Designing a nanobody against rat eosinophil cationic protein

A binder to this site on rat eosinophil cationic protein faces mixed chemistry: charged, polar and hydrophobic groups lie close together, and any polar group it buries needs a partner to replace water. All structures and binding outcomes here come from computation rather than experiment.

Target sequence: QPPTPSQWFEIQHIYNRAYPRCNDAMRHRNRFTGHCKDINTFLHTSFASVVGVCGNRNIPCGNRTYRNCHNSRYRVSITFCNLTTPARIYTQCRYQTTRSRKFYTVGCDPRTPRDSPMYPVVPVHLDRIF

Starting nanobody: QVQLVESGGALVQPGGSLRLSCAASGFTFSDYDMRWYRQAPGKEREWVAAIFSLLDMETYEDSVKGRFTISRDDARNTVYLQMNSLKPEDTAVYYCAARESVGEDDRPPYRSKTHWGQGTQVTVSS

In silico complex, binder last:
Amino acid sequence: QPPTPSQWFEIQHIYNRAYPRCNDAMRHRNRFTGHCKDINTFLHTSFASVVGVCGNRNIPCGNRTYRNCHNSRYRVSITFCNLTTPARIYTQCRYQTTRSRKFYTVGCDPRTPRDSPMYPVVPVHLDRIF
Amino acid sequence: QVQLVESGGALVQPGGSLRLSCAASGFTFSDYDMRWYRQAPGKEREWVAAIFSLLDMETYEDSVKGRFTISRDDARNTVYLQMNSLKPEDTAVYYCAARESVGEDDRPPYRSKTHWGQGTQVTVSS
């Protein structure tokens, strides 16, 4: 079955291993789609911590598809991946890796039936890094 | 029809400066990320810099950081590469590239096409 929106958020944006190389981390993520994503941010924090951010003040999202955005209260370590060598075969694309500490904005929705009942509201969208 | 036309390439001495321009047409410029690549004779095309419309940020290959600046003028549908402190190893054909901006939440269809310019020659003589 395809991942739920929140499961997909976790696959794309949560990375709990020390210092991923973008070529490796993006190969794992790109296997799900079969194509090379142009950019991606991995947050070095827990899914539960990001769920906590969904409880922060509601703000407008930059992406108008989403209405329920929330800023993190603290900076987290992140890895930003930028596609430098596109390829038809997703295992052959190459990425620049940039590490920093940033605040982030997530869009949140109510859980779906296939999501854990522990979290009534879950992150589904990474809106910005600042 | 999408077109990217680079200009500004020249022969310069080491330590010199050049400003490259890439004029774009045939698409909504603000919906696209713009990138510069370069290709030296006998070498693979390599990425140099990118400017992302949705992220409001610029990124650079390590060897050009602090020397090159990418910028864009959405009113003129033009991306620029300001190149300072030029070195002989910067000698290459420079290409402008455009890719539709998709942000952090990639969605189907997942196909994304790169549009390339014809290139402009930069030569830094030693």

Residues are numbered sequentially along each chain, not by an antibody scheme. Every change is in the binder, and each variant is built from and compared with the working design, initially the starting nanobody.

1. What happens with Gly103Pro, Glu104Gln, Arg107Tyr and Ser112Pro in the CDR3 loop? Gly103 and Ser112 graze the target, Glu104 hydrogen-bonds to target Lys37 and Thr41, and Arg107 to target Tyr66. Result: The variant comes out behind in the prediction and is dropped. Gln104 keeps those bonds, Tyr107 lies against target Thr33 and His35, and neither proline holds a contact. Binder Asp106 loses its salt bridge to target Arg29, perhaps because the loop is reshaped.

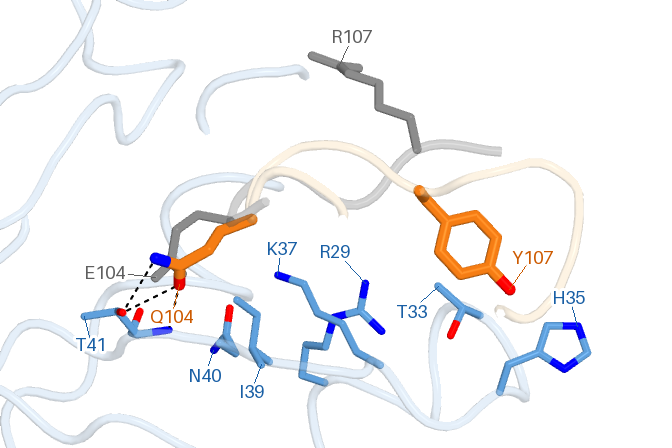
Glu104Gln and Arg107Tyr near target Thr33, His35, Lys37 and Thr41, with old side chains gray, new ones orange and target residues blue. The close-ups each come from a single predicted structure, whose polar contacts are dashed; the text counts only contacts that most of the models share.

2. How do Glu104Gln, Asp105Ser, Asp106Ala and Tyr110Pro fare? These CDR3 positions contact target Thr41, His125, Arg29 and His35, respectively. Result: The modelled interaction is about the same, and the working design stays. The pose shifts and Pro110 loses contact, but Ser105 hydrogen-bonds to target His13 and Leu126, and the Ala106 backbone to target Trp8. The new bonds may offset the losses.

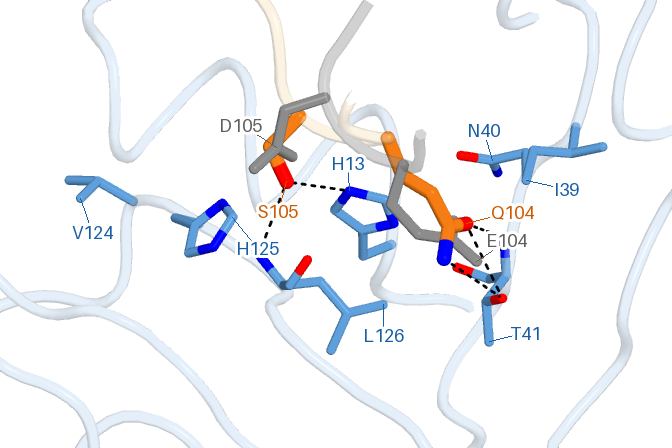
Glu104Gln and Asp105Ser near target His13, Thr41, His125 and Leu126.

3. What does Asp33Asn do in CDR1, where the aspartate sits close to the similarly negative target Asp38? Result: The variant is expected to be a stronger binder and becomes the working design. Asn33 hydrogen-bonds to target Asp38, and binder Arg35 gains a salt bridge to the same residue. A neutral amide of similar size probably removes repulsion while giving the carboxylate a hydrogen-bond donor.

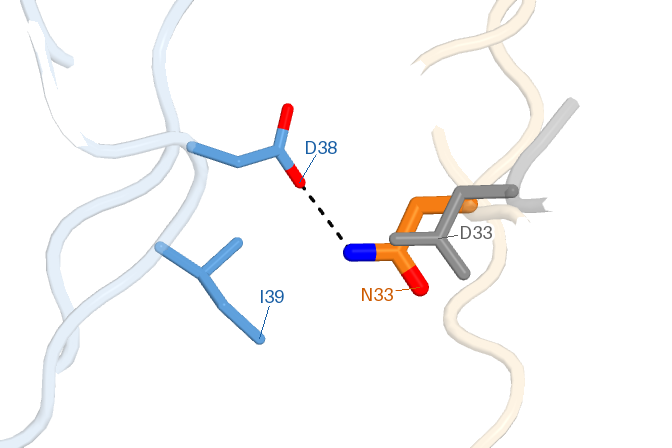
Asp33Asn beside target Asp38 and Ile39.

4. What follows from Leu54Arg, Leu55Val and Met57Ile in CDR2, plus Gly103Pro? Leu55 touches target Ile39 and Phe80, Met57 touches Phe80, and the others have no lasting contact. Result: The modelled interaction gets stronger, and all four changes carry forward. Val55 and Ile57 keep target Phe80 and add Ile129 and Lys102, respectively. Arg54 reaches target Gly62 and Asp127, while Pro103 remains free. The backbones of binder Arg54 and Asp56 now hydrogen-bond to that of target Ile129. Valine and isoleucine favor extended backbones and may encourage this pairing, though no single change can be credited.

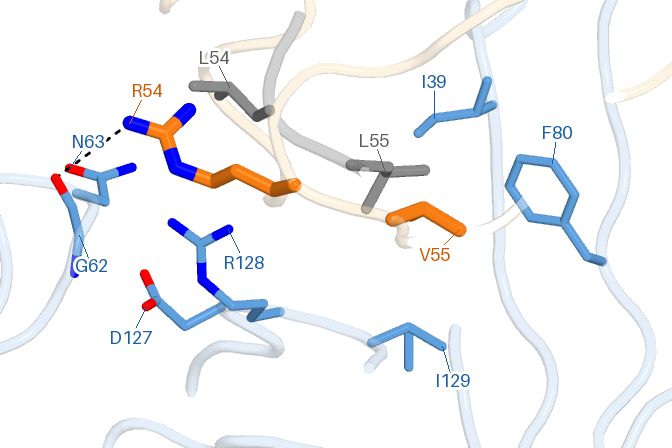
Leu55Val and Leu54Arg near target Gly62, Phe80, Asp127 and Ile129.

5. What if Asp105Ser and Asp106Ala remove negative charge from CDR3? Asp105 bonds to target Trp8 and Tyr66, and Asp106 pairs with target Arg29. Result: The prediction is about level, so neither is kept. Ser105 still bonds to Tyr66, which Ala106 only brushes. The Arg29 salt bridge seems dispensable, perhaps because water competes for these charges.

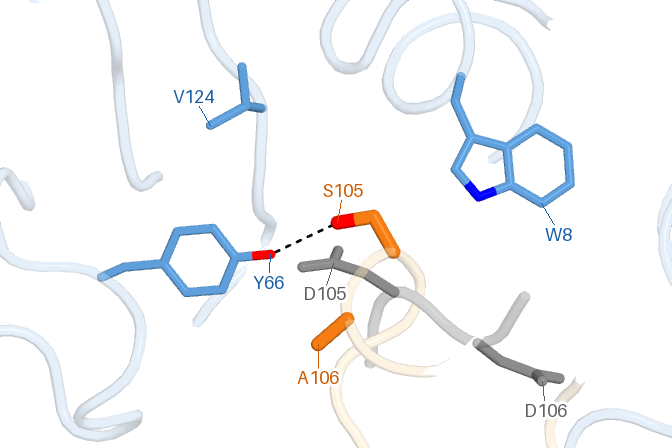
Asp106Ala and Asp105Ser near target Trp8, Tyr66 and Val124, with the old binder overlaid on the new pose.

6. How does the design respond to Ser53Gln in CDR2 and Arg107Phe in CDR3? Ser53 has no regular partner, and Arg107 rests on target Trp8. Result: Predicted binding is essentially unchanged, and the working design stays. Gln53 remains unengaged, while Phe107 nestles among target Pro2, Pro3, Trp8 and Phe32. That nonpolar patch suits a phenyl ring, so the new contacts do not explain the lack of gain.

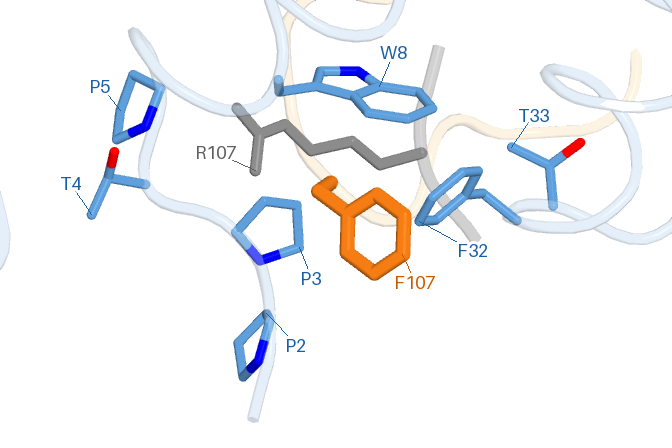
Arg107Phe near target Pro2, Pro3, Trp8 and Phe32.

7. What does Glu104Gln do alone? The glutamate now touches target His125 and bonds through its backbone to target Lys37. Result: The modelled interaction holds steady, and the change is set aside. Gln104 has no persistent contact, but binder Asp105 picks up target Gln12 and His125, possibly compensating for its neighbor.

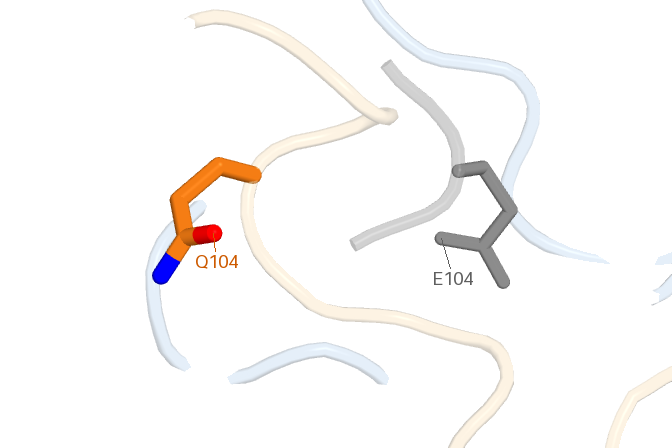
Glu104Gln with the old binder overlaid on the new pose and no target residue near enough to draw.

8. What comes of Ile57Tyr with Arg107Val? Ile57 lies against target Phe80 and Lys102, and Arg107 against target Trp8. Result: The variant comes out far behind in the prediction and is discarded. Tyr57 keeps the same neighbors and Val107 loses contact. Binder Arg54 and Val55 lose hold of target Ile129, and binder Asp56 loses its bond to target Lys102. The bulky tyrosine may push CDR2 out of its backbone pairing, although its effect is not isolated.

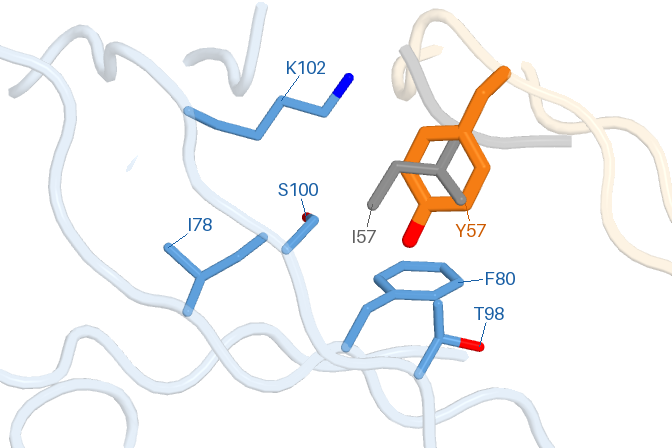
Ile57Tyr near target Ile78, Phe80 and Lys102.

9. Does Arg111Leu matter, at a CDR3 position with no stable target contact? Result: Expected binding is much the same, and the working design stays. Leu111 meets target His35, while binder Glu104 takes over from Asp106 in the salt bridge to target Arg29. The added packing may be too small to count by itself.

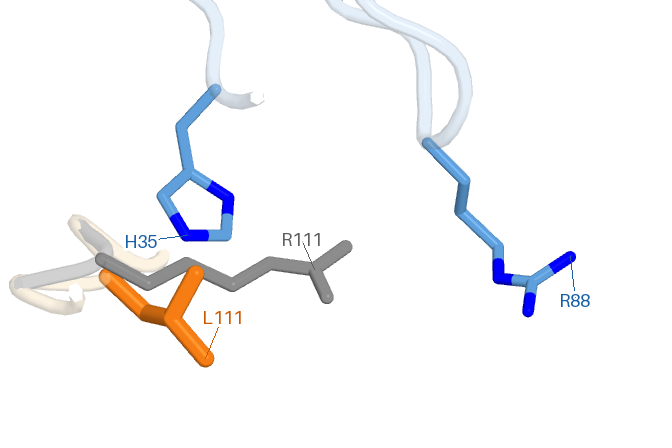
Arg111Leu near target His35 and Arg88.

10. What about Glu104Gln, Asp105Ser, Arg111Leu and Lys113Pro together in CDR3? Glu104 contacts target Lys37 and His125, Asp105 contacts target Trp8 and Tyr66, and the others are unengaged. Result: The prediction is roughly a tie, and nothing carries forward. Gln104 bonds to target Thr41, Ser105 to target His13, and Leu111 touches target Cys36, Asp38 and Leu83; Pro113 stays free. Binder Tyr60 and Asp106 lose polar contacts, so the variant may simply trade comparable interactions.

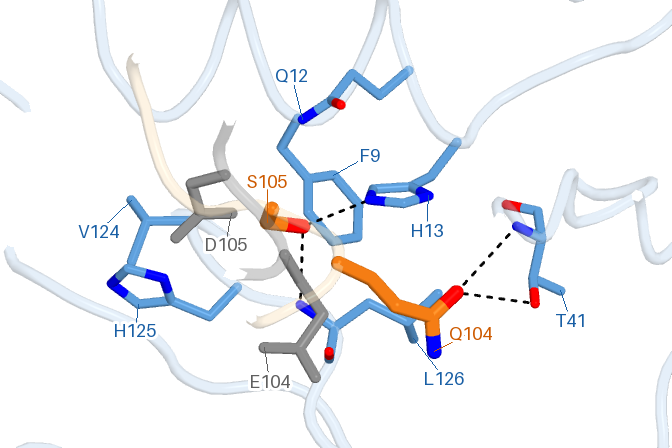
Glu104Gln and Asp105Ser among target Gln12, His13, Thr41 and His125.

11. What is the effect of Arg54Gly with Glu104Gln? Arg54 contacts target Gly62, Asp127 and Ile129, and Glu104 contacts target Lys37 and His125. Result: The modelled interaction hardly moves, so the working design stays. Gly54 retains only the backbone bond to Ile129, while Gln104 adds bonds to target His13 and Thr41. The backbone at position 54 may matter more than its side chain, though Gln104 could mask a loss.

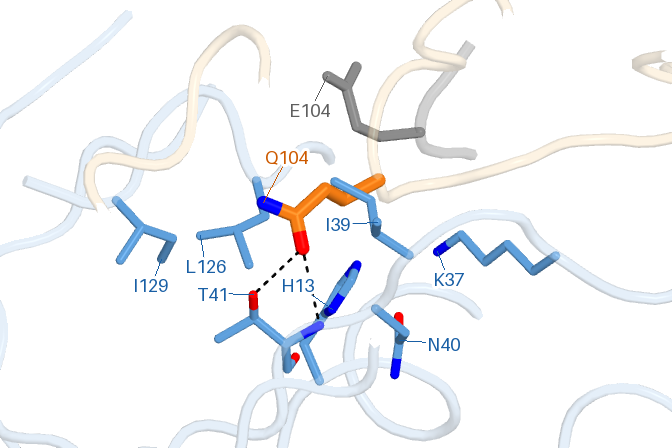
Glu104Gln near target His13, Lys37, Ile39 and Thr41.

12. How do Asn33His, Phe52Trp, Thr59Leu and Asp106Tyr fare across the three loops? Asn33 bonds to target Asp38, Phe52 and Thr59 touch target Phe80, and Asp106 pairs with target Arg29. Result: The variant is expected to be a weaker binder and is dropped. Trp52 keeps the old contacts, Leu59 extends its packing to target Asn82 and Thr98, and Tyr106 reaches the patch around target Trp8. However, His33 touches target Ile39 instead of bonding to Asp38, and binder Arg35 and Tyr37 lose bonds to the target backbone. Together, the larger side chains may disturb this polar network.

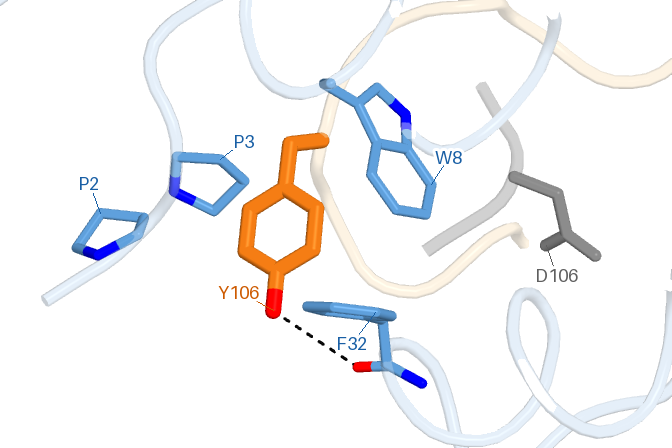
Asp106Tyr near target Pro2, Pro3, Trp8 and Phe32, with the old binder overlaid on the new pose.

13. What happens with just Glu104Gln and Arg111Leu? Glu104 contacts target Lys37 and His125, while Arg111 lacks a steady partner. Result: The variant comes out slightly ahead in the prediction and becomes the working design. Gln104 touches target Thr65, Leu111 touches target His35, and binder Asp105 adds bonds to target Gln12 and His125. Small gains may add up, but neither change helps alone, nor does the pair within variant 10, so the explanation is uncertain.

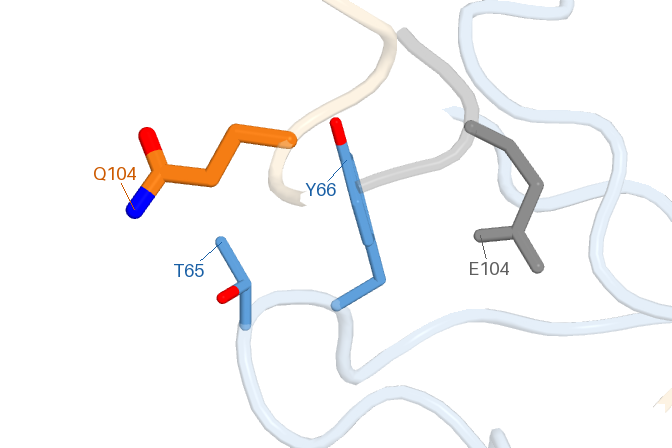
Glu104Gln near target Thr65 and Tyr66, with the old binder overlaid on the new pose.

14. What does Arg54Val do? The arginine now forms a salt bridge with target Asp127, touches target Gly62 and Asn63, and pairs its backbone with target Ile129. Result: Predicted binding stays about even, and the change is not kept. Val54 preserves only the backbone bond, again suggesting that the side chain is secondary. A new salt bridge from binder Asp31 to target Arg64 may also compensate.

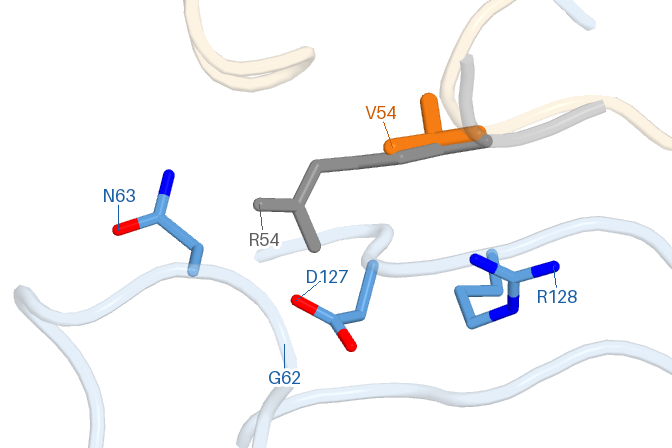
Arg54Val near target Gly62, Asn63 and Asp127.

15. What follows from Asp105Ser and Arg107Pro? Asp105 bonds to target Trp8, Gln12, Tyr66 and His125, and Arg107 lies against target Pro5 and Trp8. Result: The variant is neither ahead nor behind in the prediction, and the working design stays. Ser105 bonds to target Gln12, His13 and Leu126, while Pro107 only skims Trp8. Serine apparently finds comparable polar partners.

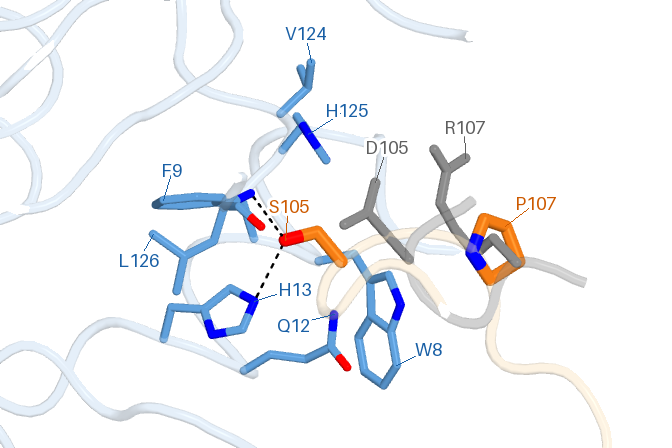
Asp105Ser and Arg107Pro near target Trp8, Gln12, His13 and His125.

16. How does Arg107Ile fare, replacing the charged side chain against target Pro5 and Trp8? Result: The modelled interaction is about equal, and arginine stays. Ile107 still touches Trp8, which suggests that this contact does not need a positive charge.

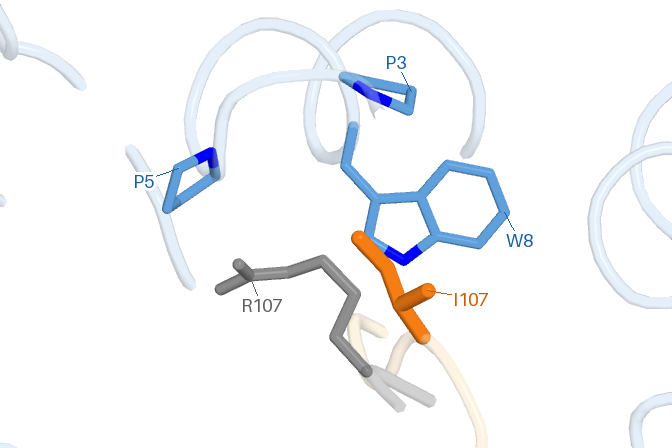
Arg107Ile beside target Pro3, Pro5 and Trp8.

The best design overall is variant 13, which carries Asp33Asn, Leu54Arg, Leu55Val, Met57Ile, Gly103Pro, Glu104Gln and Arg111Leu. It comes out far ahead of the starting nanobody in the prediction, with a confidently modelled interface.

Final sequence: QVQLVESGGALVQPGGSLRLSCAASGFTFSDYNMRWYRQAPGKEREWVAAIFSRVDIETYEDSVKGRFTISRDDARNTVYLQMNSLKPEDTAVYYCAARESVPQDDRPPYLSKTHWGQGTQVTVSS

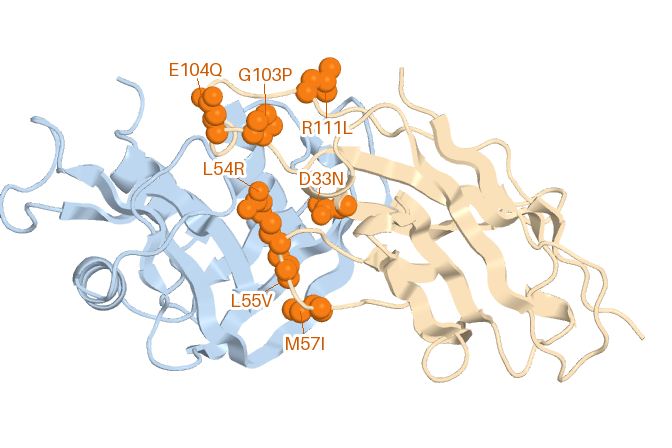
The final complex, with the target pale blue, the binder pale orange and side chains that differ from the start as orange spheres.

The predictions favor a binder that meets target Asp38 with a small neutral hydrogen-bond donor at position 33, supported by binder Arg35 and Arg99. They also favor hydrophobic cover for target Phe80 from binder Phe52, Val55 and Ile57, with the CDR2 backbone paired to target Ile129. Framework Tyr37 and Trp47 hold target Thr84, though neither is varied here. Position 54 accepts arginine, valine or glycine, all of which keep its backbone bond. Binder positions 104 to 107 tolerate varied side chains, and Gln104 with Leu111 brings a slight predicted gain. The features to avoid appear to be a negative charge facing target Asp38 and combinations of bulky changes that disrupt either the polar network around it or the CDR2 backbone pairing.